Nanobody substitutions against a bacterial epimerase/dehydratase

The target is a bacterial NAD-dependent epimerase/dehydratase domain-containing protein.

Target sequence: MGYHRHYGLDTHIVRIFNTYGPRMRLNDGRALPNFVFQALSGKPITVYGDGTQTRSFCYVSDLIEGIYRLMLSDEHLPVNIGDPLELTILEFAQRVRAYFPQAEPIVFEPLPQDDPKRRCPDIRKAKRLLGWEPKVRLADGLQLTIDYFQTQHAAQTAKQSKPSGAAR

Starting nanobody, numbered sequentially along the chain: QVQLQESGGGLVQAGGSLRLSCAASGSISNFYLMGWYRQAPGKQRELLASIFSSGRLNYADSVKDRFTISRDNAKNTVYLQINSLKPEDTAVYYCNSLRQISSDEFEFYWGQGTQVTVSS

Predicted starting complex, target first:
């Protein structure tokens, strides 16, 4: 093992794709978190276009594990950390709506100009070099995410129903 | 060349508290993720807490009731409040950060670490 220069830094490069999970912002305009936000707010889930465009979403605990393994590795070139499961936007919307049996039907809106058709990570490098792949299935990740935000929503509603409205 | 600087470590008696600081070069709003790790002698580095630029917090189960991560954007600093300290918390505590370098690429770097020693 030589002491020939590592360029003086213990640095790593990660490529991060769409992420979801508890304690992530819901209303940042990303499809899956936005669907959860709409459903929790009692609003119809909106899908742009016919919903045939696709996305991939990685559960936050899988993201953190991938980052952790990369940071402890000797790999200093970029590594993709994301979930290669690719679903249509309509499929994501339907799966979120299924957790809310009283939800209104999905509403369709015109597709915005320049909406990307797809983005899906190739994780073969992460699997080979880090032994990493996402382990949280979408059904489980969605359940955990929705349970978290439903609990937060219920706690905030209980506070607002009390005379001490300053406690927010 | 220092982009992250930890401070606030030291010797403390069991049951005590410390506030660790991690000062970053540049605005911490430019970081995607900042985190705190520790490494005891002969052990692997352990993730303790992290904070996303969005404000999302993450805690290891072993410390979630005693440790609190926070940030102060005006001071470009991330803090780790460590309470109810035990001798097993003795370790070097490291800060790290994930800084955006392109639309989807992020680079992270370790700080130099600060020693925390908890006496019984």

All structures and changes in binding described here are computed predictions, not laboratory measurements.

What does F108V, in the nanobody's CDR3, do to binding?

Prediction: The variant is expected to be a weaker binder. F108 rests against target H12, V14, I67 and M71 and forms a backbone hydrogen bond with H12, whereas the valine variant cannot be placed reliably. Valine may be too short for this largely hydrophobic patch. The starting design remains the parent sequence, the best so far and the basis for the next variant.

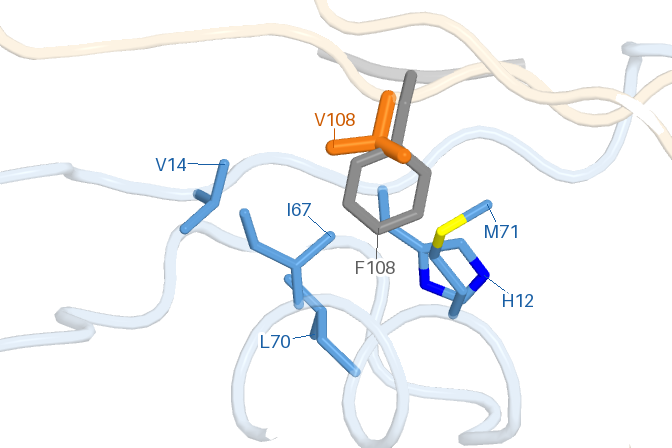
F108V beside target H12, V14, I67, L70 and M71, with the old side chain gray, the new one orange and target residues blue. These views use one predicted model apiece and draw its polar contacts as dashes; the discussion ignores those that don't recur across predictions.

How do F52V and L57D in CDR2 fare together with Y109L in CDR3?

Prediction: The combination is predicted to be severely damaging. In the parent sequence, F52 covers target V60, L63 and I64, L57 grazes target R23, and Y109 has no consistent partner. The variant has no dependable binding position. Shrinking F52 is a plausible cause, though its effect is not isolated.

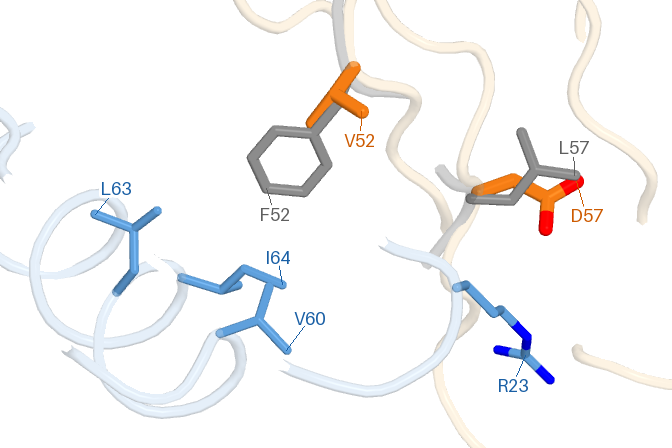
F52V and L57D overlaid on the parent pose, with target R23, V60, L63 and I64.

What follows from S103D, D104G and F106H, all in CDR3?

Prediction: These substitutions are predicted to be tolerated, but bring no gain and are not kept. Binder position 103 still lacks a stable contact. G104 loses the aspartate's salt bridges to target R15 and R119 but retains the backbone hydrogen bond to target I16. H106, like phenylalanine, bonds to the backbone of target V14 and lies against I16. Backbone pairing may matter more here than the salt bridges.

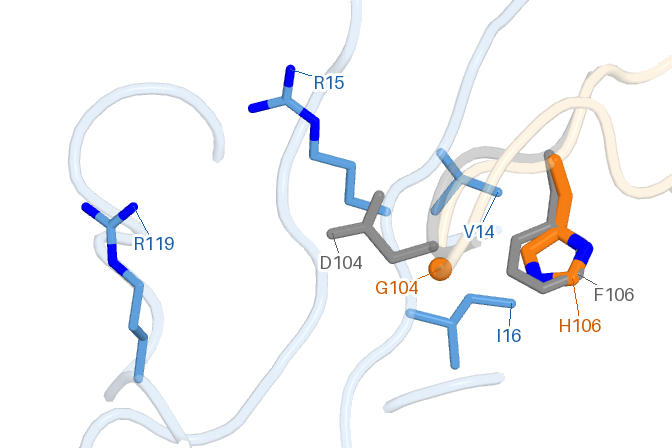
F106H and D104G with target V14, R15, I16 and R119.

What about F106E alone?

Prediction: A much weaker binder is expected. F106 pairs with the backbone of target V14 and leans on I16, but with glutamate no convincing complex emerges. A negative charge probably sits poorly against these nonpolar strand residues.

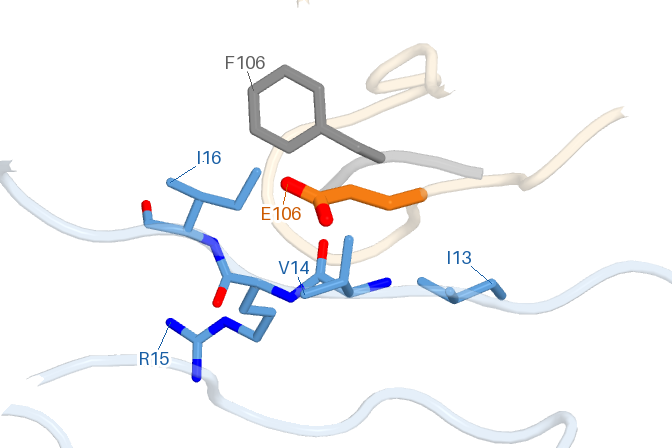
F106E overlaid on the parent pose, with target I13, V14, R15 and I16.

How does F108M compare with the parent sequence?

Prediction: This substitution is predicted to be advantageous. M108 preserves the phenylalanine's backbone bond and packing partners and also reaches target L70. Meanwhile, binder L98 moves from target V14 to I67, and binder Y37 loses target M71. A long, flexible side chain may fit between the target's strand and helix better than a rigid ring or a short valine. F108M joins the parent sequence.

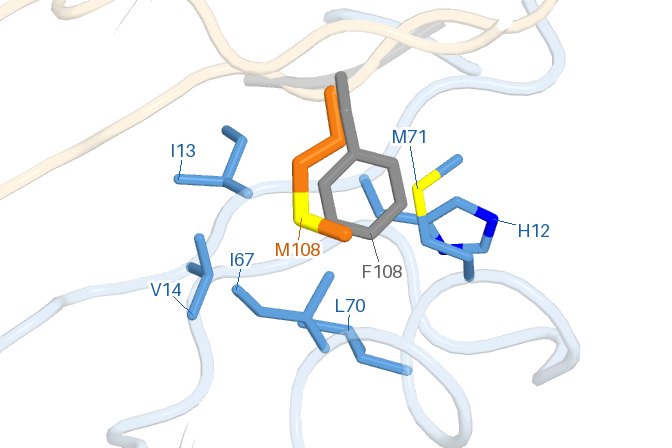
F108M with target H12, I13, V14, I67, L70 and M71.

Does S53E in CDR2 change binding?

Prediction: Binding is expected to stay about the same. S53 only brushes target R25, while glutamate forms a salt bridge with it, and binder M108 loses contact with target I67. The new ion pair may scarcely repay the cost of shedding water. Serine stays.

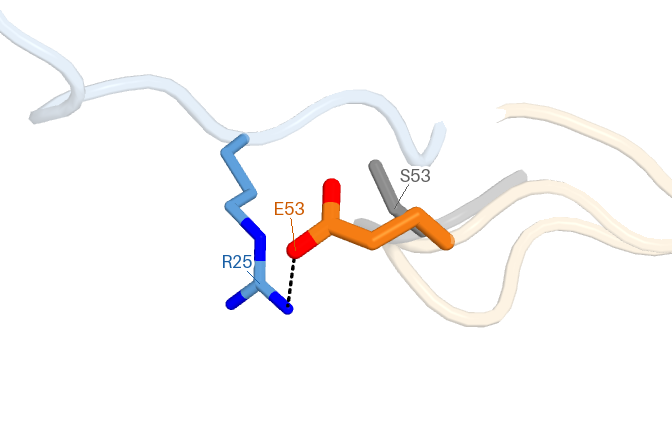
S53E with target R25.

What is the effect of R56Y in CDR2?

Prediction: The variant is expected to be a stronger binder. R56 hydrogen-bonds to the backbone of target P22 and touches R23, M24 and V60, but holds its positive charge near that of R23. Tyrosine gives up the hydrogen bond and lies against these same residues. Relieving repulsion while retaining packing is the likely benefit. R56Y is carried forward.

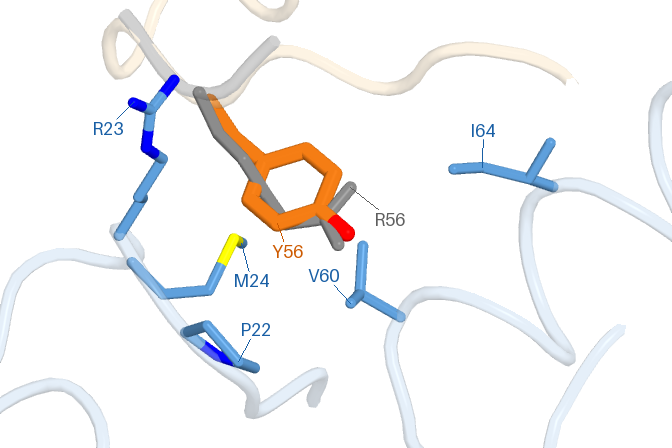
R56Y with target P22, R23, M24, V60 and I64.

And L57F, at the neighboring binder position?

Prediction: It is predicted to be tolerated, with no real gain. The ring settles against target R23, which leucine hardly reaches, but this loop contact seems to add little. The parent sequence keeps L57.

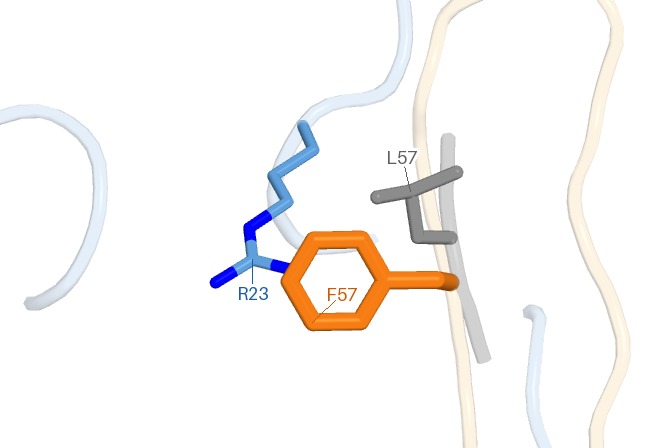
L57F with target R23.

What happens with Y109W in CDR3?

Prediction: An equally strong binder is expected, more or less. Both rings rest on target T11, and the larger one finds no further steady partner. The substitution is not adopted.

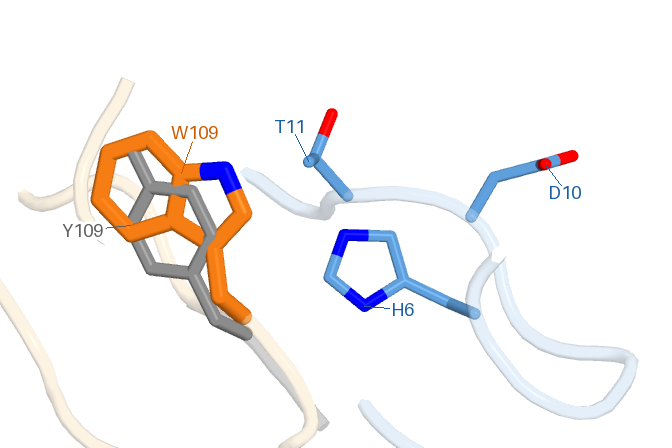
Y109W with target H6, D10 and T11.

How does a variant with Y56R and L57M in CDR2 and E105D in CDR3 perform?

Prediction: The set is predicted to be highly damaging. R56 regains its hydrogen bond to target P22, but again sits near the like charge of R23 and lacks the tyrosine's packing on P22 and M24. M57 remains marginal. D105 keeps the salt bridge to target R15 but loses target I13. Renewed repulsion fits the earlier result at position 56, although the other substitutions may contribute.

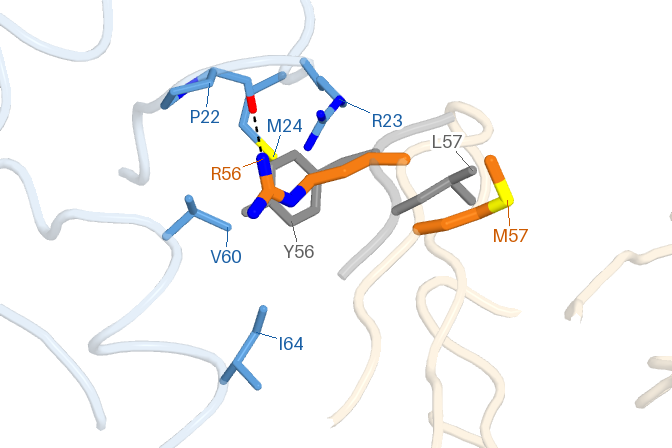
Y56R and L57M with target P22, R23, M24, V60 and I64.

What does L33D in CDR1 do?

Prediction: This variant is expected to bind far more weakly. L33 contacts I67 on a target helix, and with aspartate the nanobody has no reliable placement. Trading a hydrophobic contact for a charge beside a nonpolar surface is probably costly.

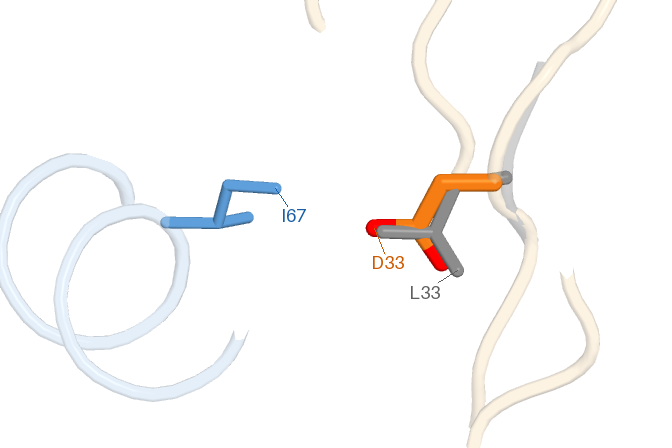
L33D overlaid on the parent pose, with target I67.

What if L33I is combined with S54F and L57D in CDR2?

Prediction: A far weaker binder is expected. The nanobody docks differently. Its residue 33 leaves target I67 for I64, E65 and Y68. Where S54 skimmed target R23 and M24, F54 lies against P22, R23 and Y148 and makes a backbone hydrogen bond to target Y59. D57 loses the leucine's faint contact with target R23. These contacts belong to another arrangement and do not reveal which substitution does the harm.

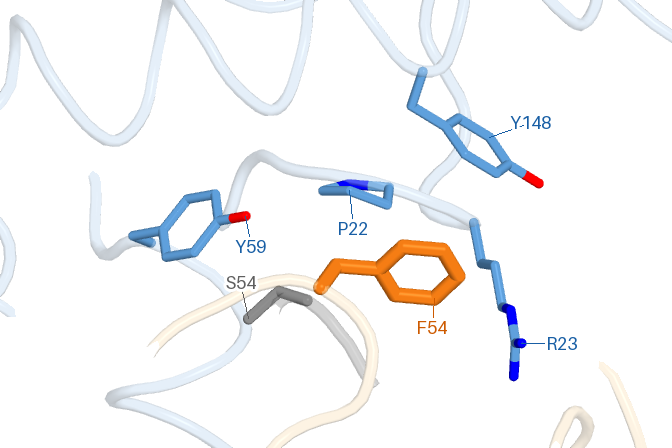
S54F with target P22, R23, Y59 and Y148, the old binder overlaid on the new pose.

Does L57Y make a difference?

Prediction: The substitution is predicted to be neutral and is not retained. Tyrosine makes fuller contact with target R23 than leucine does, while binder E105 loses its salt bridge to target R15. As with phenylalanine, a ring here brings no evident benefit.

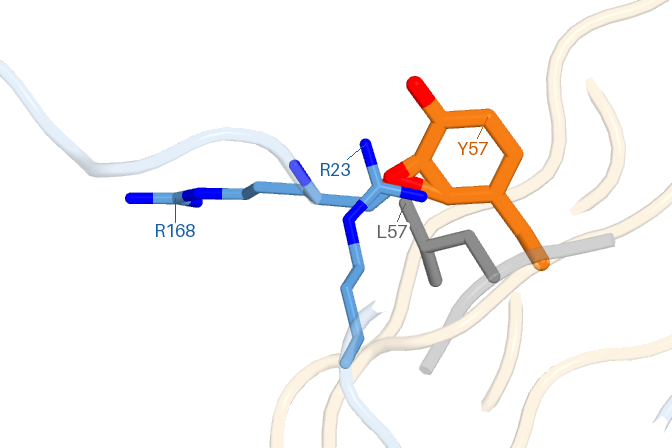
L57Y with target R23 and R168.

What comes of making F52L, S54R and F106N together?

Prediction: They are predicted to be very damaging. The nanobody shifts, and none of the new residues holds a lasting contact. Gone are the packing of F52 on target V60, L63 and I64 and the hold of F106 on target V14 and I16. Binder L33 also loses target I67, and binder E105 its salt bridge. Removing both rings may be responsible, or R54 may be repelled by target R23, which the serine lightly touched.

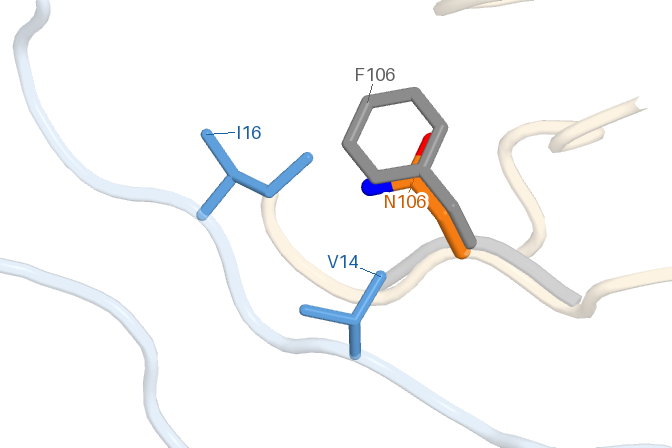
F106N with target V14 and I16.

How does binding respond to E105L, F106Y and Y109K in CDR3?

Prediction: A stronger binder is expected. L105 still touches target R15 but gives up the salt bridge and target I13. Y106 preserves the backbone bond to target V14 and the packing on V14 and I16. K109 only skims target D10, T11 and M71, where tyrosine rested on T11. Binder D104 and E107 gain packing on target R15 and T11, respectively. The contacts do not clearly explain the gain, and no single substitution can be credited. All three enter the parent sequence.

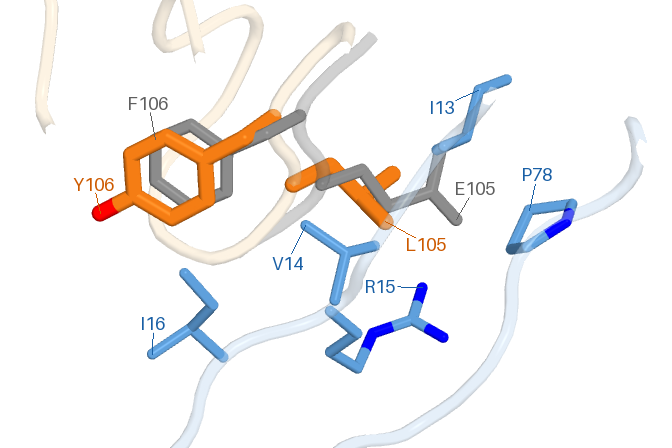
F106Y and E105L with target I13, V14, R15, I16 and P78.

What is the result of F52I, D104T and Y106T?

Prediction: Together they are predicted to be severely damaging. I52 hardly reaches target V60 and loses L63 and I64. T104 still touches target R15, but without the salt bridges or the backbone bond to target I16. T106 hydrogen-bonds to target V14 but lacks the ring's packing. Any of these losses could contribute.

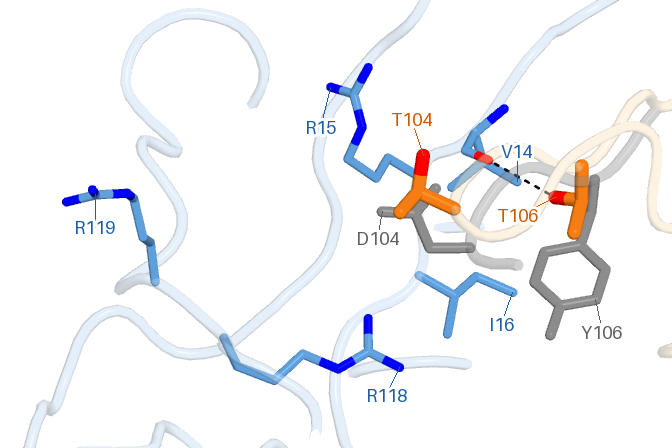
D104T and Y106T with target V14, R15, I16, R118 and R119.

How does G55R in CDR2 fare?

Prediction: The variant is expected to be a weaker binder and is set aside. Arginine presses against target R23, which glycine scarcely meets. Elsewhere, binder Y37 and F52 gain target L72 and M24, respectively, while binder Y32, Q44 and R45 lose their contacts with target L63, L72 and Y68. Charge repulsion or the loss of glycine's backbone freedom may be the reason.

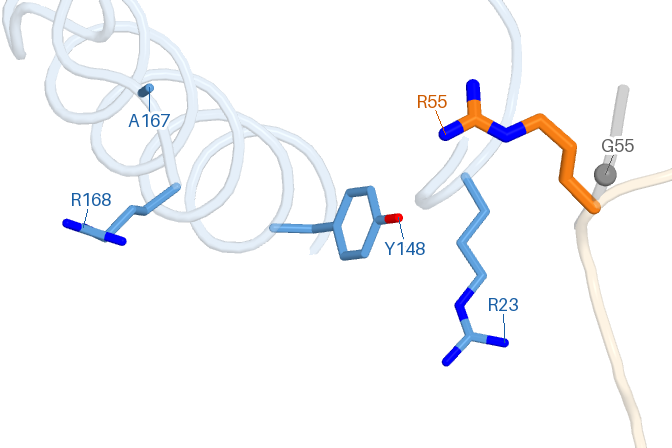
G55R with target R23, Y148, A167 and R168.

The best design overall carries R56Y, E105L, F106Y, F108M and Y109K. Its interface is modelled with confidence, and it is expected to be a much stronger binder than the starting nanobody.

Final sequence: QVQLQESGGGLVQAGGSLRLSCAASGSISNFYLMGWYRQAPGKQRELLASIFSSGYLNYADSVKDRFTISRDNAKNTVYLQINSLKPEDTAVYYCNSLRQISSDLYEMKWGQGTQVTVSS

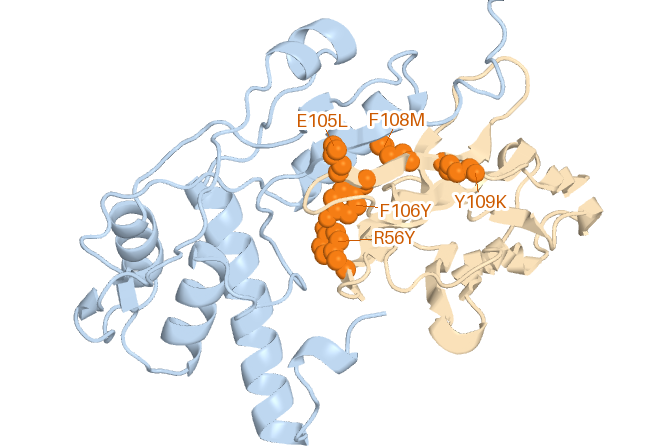
The final complex, with the target pale blue, the binder pale orange and side chains that differ from the start as orange spheres.

The predictions favor a binder that pairs its backbone with the target's H12 to I16 strand, through CDR3 positions 104, 106 and 108, and covers the helical surface from target V60 to L72 with mostly hydrophobic side chains. At binder position 108, methionine does better than phenylalanine, and valine worse. Position 106 appears to want a ring, and position 56 prefers tyrosine to arginine. F52 and L33 are worth keeping, though F52 is only ever changed alongside other residues. Framework residues Y37, Q44, L47 and W110 complete the cover of the helix.

The predictions argue against acidic residues at binder positions 33 and 106, and against arginine at 55 or 56, close to target R23. They offer little reward for a salt bridge from binder position 53 or for bulkier aromatic side chains at 57 and 109, and the salt bridges from 104 and 105 appear dispensable where the backbone pairing survives.